# Side-chain substitutions in a minibinder against an Asticcacaulis helix-turn-helix protein

The target was a helix-turn-helix domain protein from Asticcacaulis.

Target sequence: MDVQALIGWNVSRLRKKAELSQEELALRVEVVAQTYISNLEAGKCNPTAVTLYLIARALSVNVSELFATDGVPLTLTEGPVKIRSGRSGKKTI

Starting minibinder: SRRRRQRRLDAFVERYGPDMDYAQMAVFQVAAARALYGRREARRFAEARLREQGFSPEEIDEVLEIVDDQ

Structure prediction before any mutation:
């Protein structure tokens, strides 16, 4: 289970379904960097619950849809939870 | 303008690389303070809270400018 990649996959899918560019999604969230959206969709971010809520609201979906597993690549949902530490390869929080 | 604001926001967050979750959250926190309490209180918030989180005075000024850039 690669949760960060799963979230990224769903954000990309839902954004494209809404016919939004990454920049347009960022503008709907308001004070989020487009580069943050790009890295989030690439599975490189570990967003806070607040960040997930604001993105879901901008996409007009329930936050649970960011964790949907239907139609995702099996490699994202197989096996134990993949854990990536926070800052610069150091274990944090 | 919204384009100038977005470009400054992107530049700020991008500098943090793997730590951009923290940079993005700092921007959200200051934007919320600005919306709830106004410009002066948002500055006081940013100087107190972001310093505690390890942001420099220059970074705090940059976030405040981004949030106020309308």
């Amino acid at each position: 289970m690669d949760v960060q990649a799963l979230i990224g996959w769903n954000v990309s899918r839902l954004r494209k379904k809404a016919e939004l560019s990454q920049e347009e999604l960022a503008l709907r969230v308001e004070v989020v960097a487009q580069t943050y959206i790009s890295n989030l969709e690439a599975g490189k971010c570990n967003p806070t619950a607040v960040t997930l809520y604001l993105i879901a609201r901008a996409l007009s979906v329930n936050v649970s849809e960011l964790f949907a597993t239907d139609g995702v690549p099996l490699t994202l949902t197989e096996g134990p939870v993949k854990i990536r530490s926070g800052r610069s390869g150091k274990k944090t929080i | 303008s919204r384009r100038r604001r977005q470009r400054r926001l992107d530049a700020f967050v991008e500098r943090y690389g793997p730590d951009m979750d923290y940079a993005q959250m700092a921007v959200f926190q200051v934007a919320a303070a600005r919306a709830l309490y106004g410009r002066r209180e948002a500055r006081r918030f940013a100087e107190a809270r972001l310093r505690e989180q390890g942001f420099s005075p220059e970074e705090i000024d940059e976030v405040l400018e981004i949030v106020d850039d309308q």

Every structure and binding effect described here was predicted by computation, and none was measured.

## 1. Methionine 20 to aspartate

Changing methionine 20 to aspartate in the binder's second helix gave a large predicted loss. Met20 had rested against target Tyr36, Asn39 and Cys45, and the variant could not be placed reliably on the target. A short, charged side chain was probably a poor match for a patch that had held a flexible, nonpolar one. The starting design remained the template, the best design so far and the basis for the next substitution.

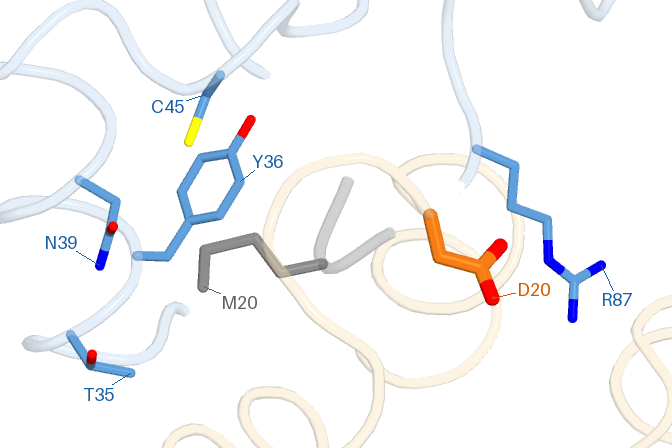
Methionine 20 (gray) to aspartate (orange), overlaid on the earlier pose, with target Thr35, Tyr36, Asn39, Cys45 and Arg87 in blue. In every panel, a dashed line is a polar contact in that particular model; the description keeps to bonds found in a majority of the models.

## 2. Leucine 9 to methionine

In the first helix, leucine 9 to methionine was predicted to impair binding. Leu9 had covered target Val31, Val32 and Ala33, whereas the variant had no dependable binding mode. Both side chains are hydrophobic, so shape may have mattered here as well as greasiness. Leucine stayed.

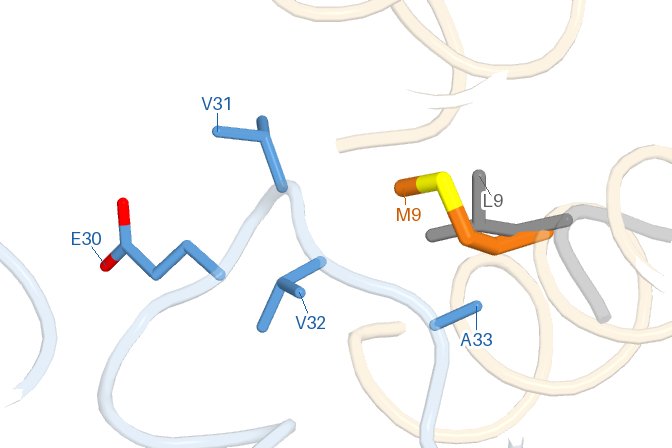
Leucine 9 to methionine, beside target Glu30, Val31, Val32 and Ala33.

## 3. Glutamate 14 to aspartate

Shortening glutamate 14 to aspartate left predicted binding about the same. Either acid only grazed target Thr35 from the first helix, suggesting a peripheral position. Binder Asp21 lost its packing against target Tyr36 at no evident cost. The substitution was not kept.

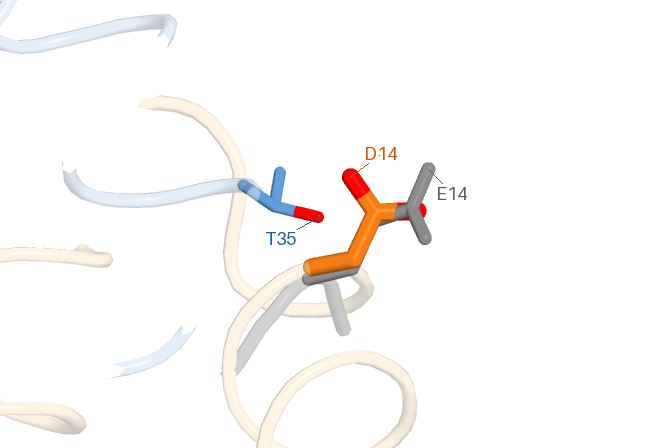
Glutamate 14 to aspartate, near target Thr35.

## 4. Methionine 25 to threonine

A predicted gain came from methionine 25 to threonine, in the second helix. Met25 had leaned on target Thr48 and Val50, while Thr25 merely brushed Thr48. That reduced contact did not explain the gain, although a smaller side chain may have let the helix settle more comfortably. This variant became the template.

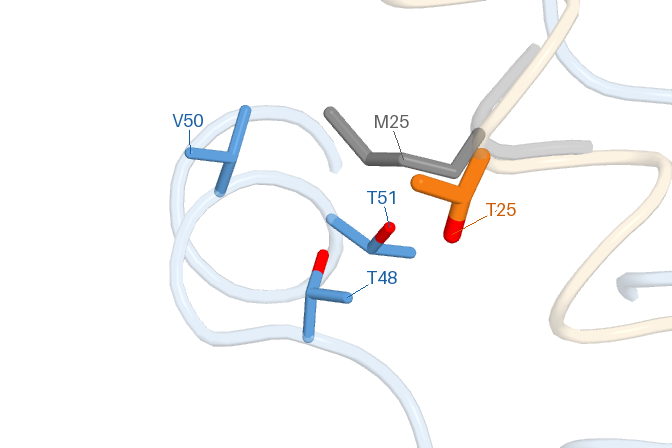
Methionine 25 to threonine, with target Thr48, Val50 and Thr51.

## 5. Aspartate 19 to glutamate

Aspartate 19 to glutamate, in the loop before the second helix, made no appreciable difference to predicted binding. Asp19 had lain against target Arg87, and Glu19 kept that contact while adding a salt bridge. Aspartate had formed the same bridge in the starting design, so either acid seemed able to reach the arginine. The template kept Asp19.

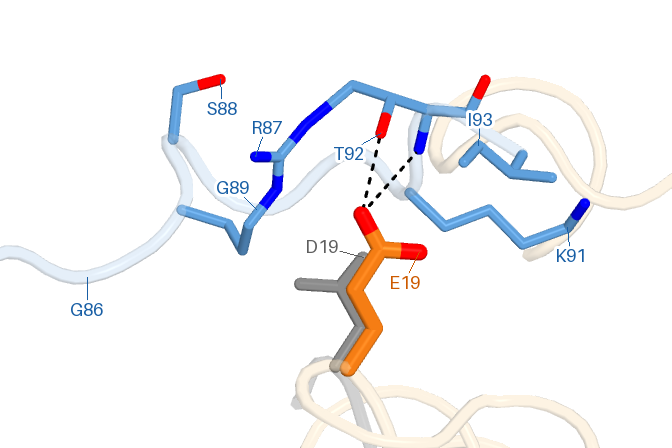
Aspartate 19 to glutamate, with target residues including Arg87, Ser88, Lys91 and Ile93.

## 6. Aspartate 10 to glutamate

Lengthening aspartate 10 to glutamate produced a predicted loss. From the first helix, Asp10 had touched target Ala33 and Gln34 and hydrogen-bonded to the Gln34 backbone. No convincing complex emerged for the variant, and it was dropped. Since the charge was unchanged, the extra methylene may have carried the carboxylate past its backbone partner.

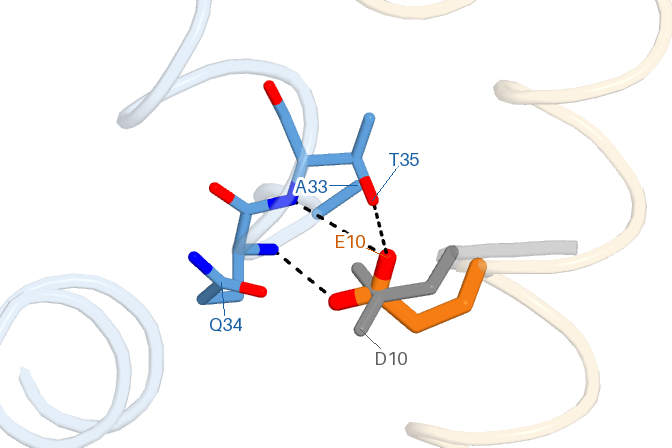
Aspartate 10 to glutamate, next to target Ala33, Gln34 and Thr35.

## 7. Phenylalanine 28 to glutamine

Phenylalanine 28 to glutamine, in the second helix, was predicted to improve binding. The ring had contacted target Val29, Val31, Val32, Thr51 and Leu54. Gln28 instead sat against target Val50 and hydrogen-bonded to Thr51, while binder Gln6 gained contact with target Ala26.

The new hydrogen bond may have helped, or the ring may have been too bulky despite its extensive hydrophobic contact. Gln28 joined Thr25 in the template.

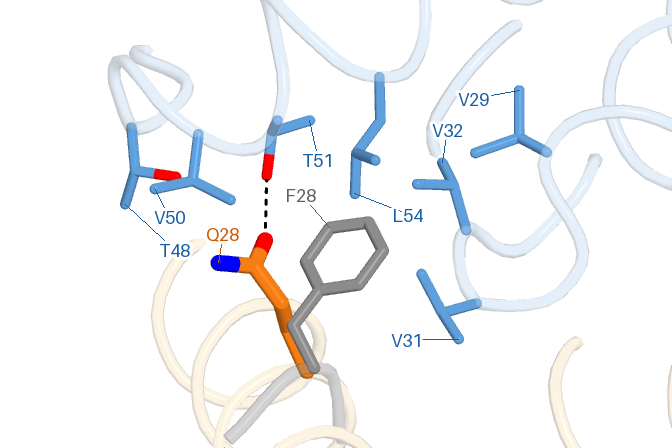
Phenylalanine 28 to glutamine, among target residues including Val31, Val32, Val50, Thr51 and Leu54.

## 8. Methionine 20 to glutamate

With methionine 20 to glutamate, the predicted loss was large. The template's methionine lay against target Tyr36, Asn39 and Cys45, but the variant's placement was uncertain. Glutamate comes closer to methionine's length than aspartate does, so the similar outcomes pointed to negative charge or lost nonpolar surface as the likely problem. Met20 was retained.

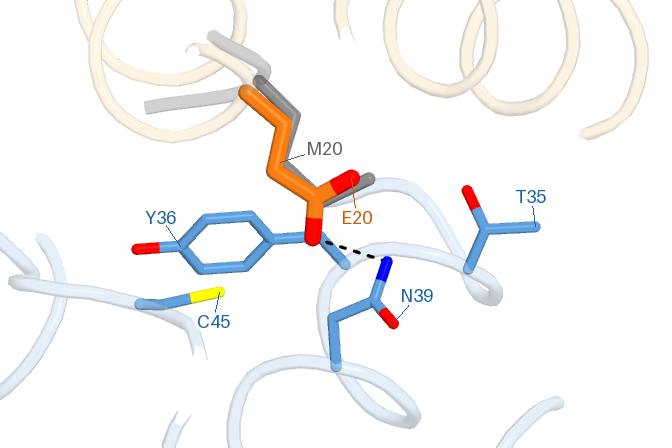
Methionine 20 to glutamate, facing target Thr35, Tyr36, Asn39 and Cys45.

## 9. Glutamine 6 to isoleucine

Switching glutamine 6 to isoleucine in the first helix was predicted to impair binding severely. Ile6 preserved the contacts with target Ala26 and Leu27 but could not make glutamine's hydrogen bond to the backbone of target Val32. A new bond from binder Asp10 to the backbone of target Thr35 did not make up for it. The amide appeared to be the valuable part of Gln6, which stayed.

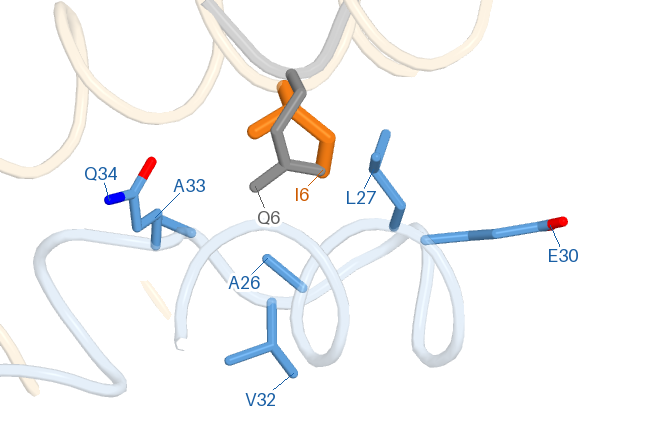
Glutamine 6 to isoleucine, with target residues including Ala26, Leu27 and Val32.

## 10. Aspartate 21 to phenylalanine

A large predicted loss followed aspartate 21 to phenylalanine, in the second helix. Asp21 had nestled against target Tyr36, Cys45 and Asn46, hydrogen-bonding to Tyr36 and the Asn46 backbone. The variant gave no trustworthy arrangement and was set aside. A phenyl ring cannot make those bonds and needs more room, and either could have been responsible.

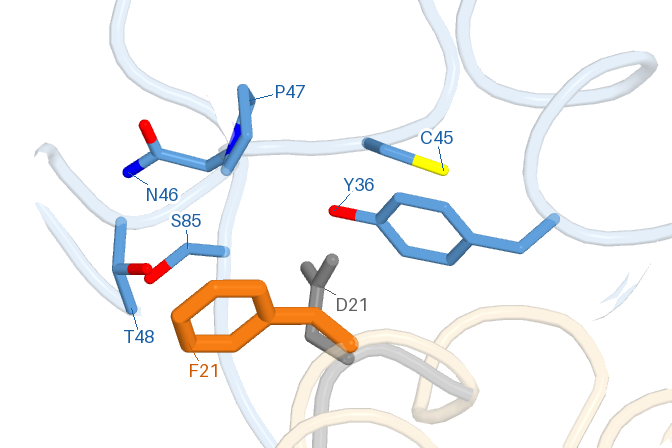
Aspartate 21 to phenylalanine, near target residues including Tyr36, Cys45 and Asn46.

## 11. Aspartate 19 to leucine

Aspartate 19 to leucine was predicted to impair binding sharply. In the current template this loop residue formed a salt bridge with target Arg87, and with leucine the binder had no well-defined position on the target. Given that glutamate had been tolerated, the site probably needed a negative charge, or at least polarity, more than a particular length. Asp19 was kept.

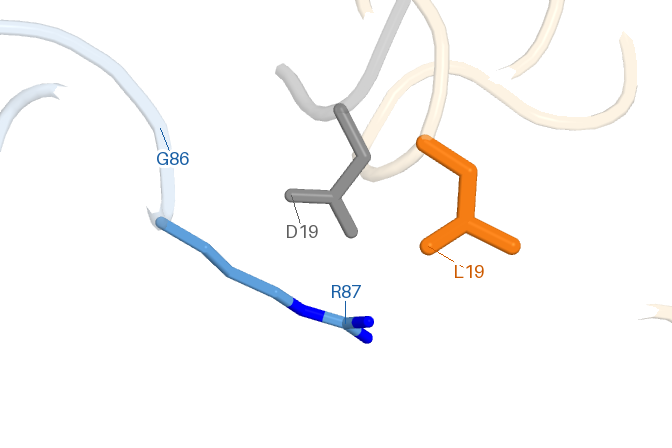
Aspartate 19 to leucine, overlaid on the earlier pose, with target Gly86 and Arg87.

## 12. Glutamine 24 to tyrosine

In the second helix, glutamine 24 to tyrosine brought a large predicted loss. Gln24 had hydrogen-bonded to the backbone of target Val31 and Ala33 while fitting against Val32 and Tyr36. The variant could not be modelled in place with confidence and was discarded. Tyrosine's hydroxyl can form hydrogen bonds, but at the tip of a rigid ring it was unlikely to reproduce the amide's geometry.

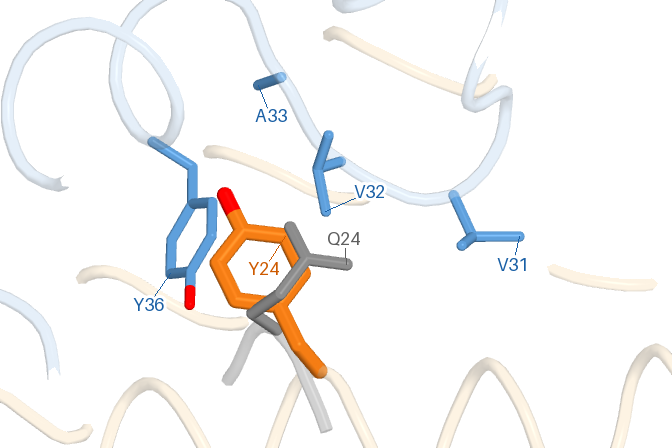
Glutamine 24 to tyrosine, beside target Val31, Val32, Ala33 and Tyr36.

## 13. Glutamine 28 to threonine

Changing glutamine 28 to threonine yielded a predicted gain. Thr28 gave up the contact with target Val50 and the hydrogen bond to Thr51, and touched Leu54 instead. Elsewhere, binder Gln6 gained hydrogen bonds to the backbone of target Ala26, Glu30 and Gln34, while binder Asp10 stopped packing against Gln34.

The bond to Thr51 was evidently dispensable. Predictions improved as position 28 shrank from phenylalanine through glutamine to threonine, suggesting that less bulk let the first helix seat better. This variant became the template.

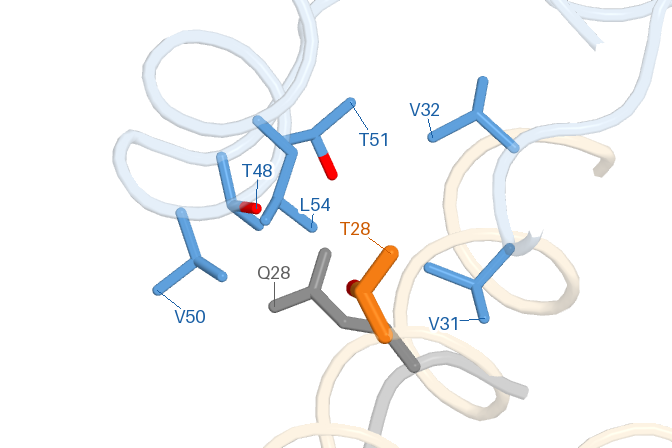
Glutamine 28 to threonine, among target residues including Val50, Thr51 and Leu54.

## 14. Glycine 54 to alanine

Predicted binding was essentially unchanged by glycine 54 to alanine. This binder loop position had only skimmed target Ile93, and alanine made no persistent contact, so the added methyl group seemed to lie outside the working interface. It was not carried forward.

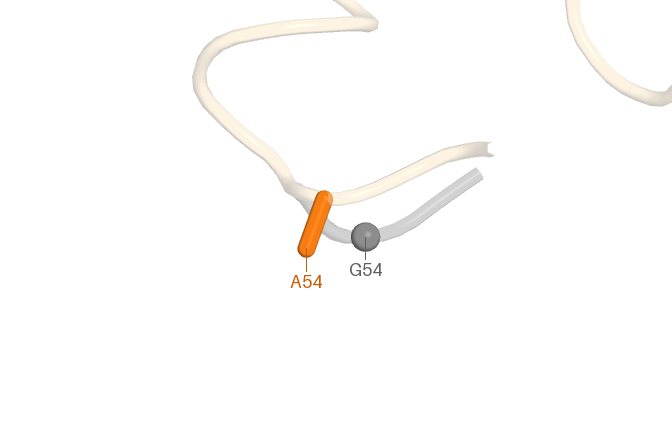
Glycine 54 to alanine, with no target residue near enough to be drawn.

## 15. Leucine 9 to valine

Trimming leucine 9 to valine led to a predicted loss. Val9 still met target Val32 and Ala33 but no longer reached Val31, and binder Gln6 lost its bonds to the backbone of target Ala26, Glu30 and Gln34. New contacts from binder Arg5 to target Glu30 and binder Asp10 to target Ala33 did not compensate. With methionine also disfavored, leucine's combination of reach and branching appeared to suit this site, and it stayed.

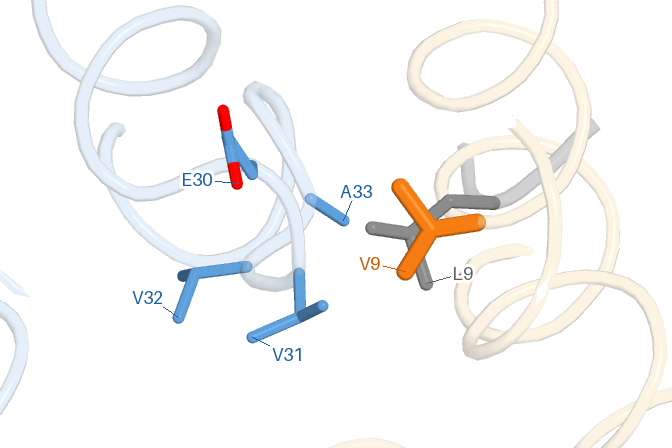
Leucine 9 to valine, beside target Glu30, Val31, Val32 and Ala33.

## 16. Glutamine 24 to valine

Glutamine 24 to valine was predicted to impair binding greatly. Valine has no polar side-chain group to replace the hydrogen bonds to the backbone of target Val31 and Ala33, which probably explained why no reliable complex was found. The template was unchanged.

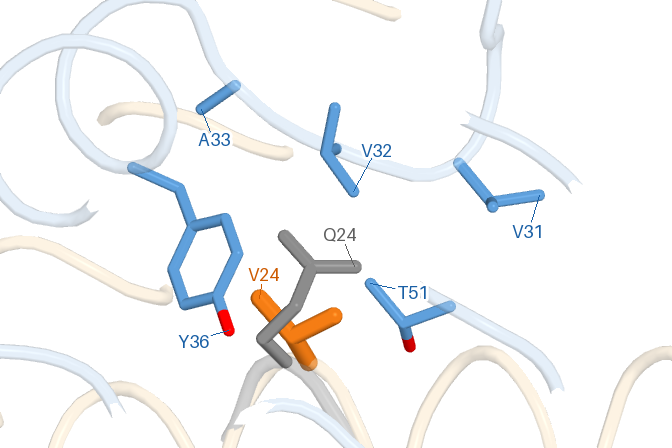
Glutamine 24 to valine, with target Val31, Val32, Ala33 and Tyr36.

## 17. Glutamine 24 to serine

The substitution of glutamine 24 to serine caused a large predicted loss. The binder's placement was again unresolved. Serine is polar, but was probably too short to bridge the backbone of target Val31 and Ala33 or fill the space beside Val32 and Tyr36. Gln24 remained.

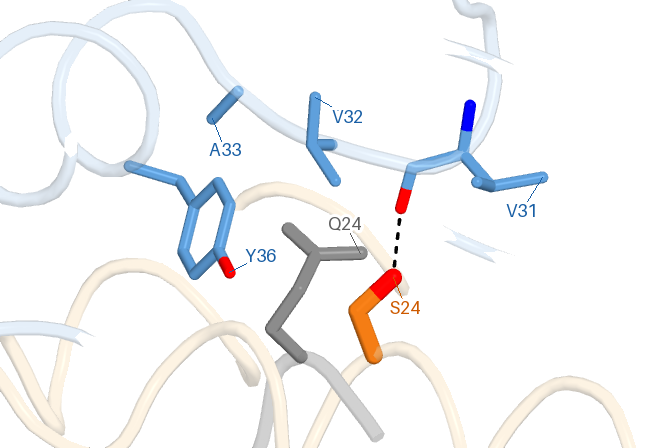
Glutamine 24 to serine, facing target Val31, Val32, Ala33 and Tyr36.

## What this target wants from a binder

The best design was variant 13, a large predicted gain over the start. Its net substitutions were methionine 25 to threonine and phenylalanine 28 to threonine.

Final sequence: SRRRRQRRLDAFVERYGPDMDYAQTAVTQVAAARALYGRREARRFAEARLREQGFSPEEIDEVLEIVDDQ

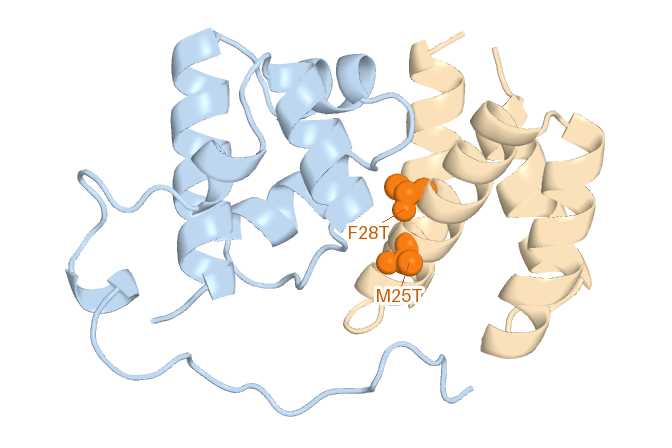
The whole final complex, with the target pale blue, the binder pale orange and side chains that differ from the start as orange spheres.

The predictions favored polar side chains that fit the target's backbone closely. Binder Gln6, Asp10 and Gln24 bonded to backbone groups between target Ala26 and Thr35, while binder Asp21 engaged target Tyr36 and the Asn46 backbone. For nonpolar contact, they favored leucine at binder position 9, over target Val31 to Ala33, and methionine at 20, against target Tyr36, Asn39 and Cys45. Either acid suited binder position 19, although its salt bridge to target Arg87 came and went and was absent from the final model.

At binder positions 25 and 28, near target Thr48 and Leu54 respectively, compact threonines were preferred to the larger residues tried. Positions 14 and 54 were indifferent to the conservative changes made there. By these predictions, the things to avoid were an acid at 20, hydrophobic replacements at 6, 19 or 21, a longer acid at 10, a shorter or unbranched side chain at 9, and giving up the glutamine at 24.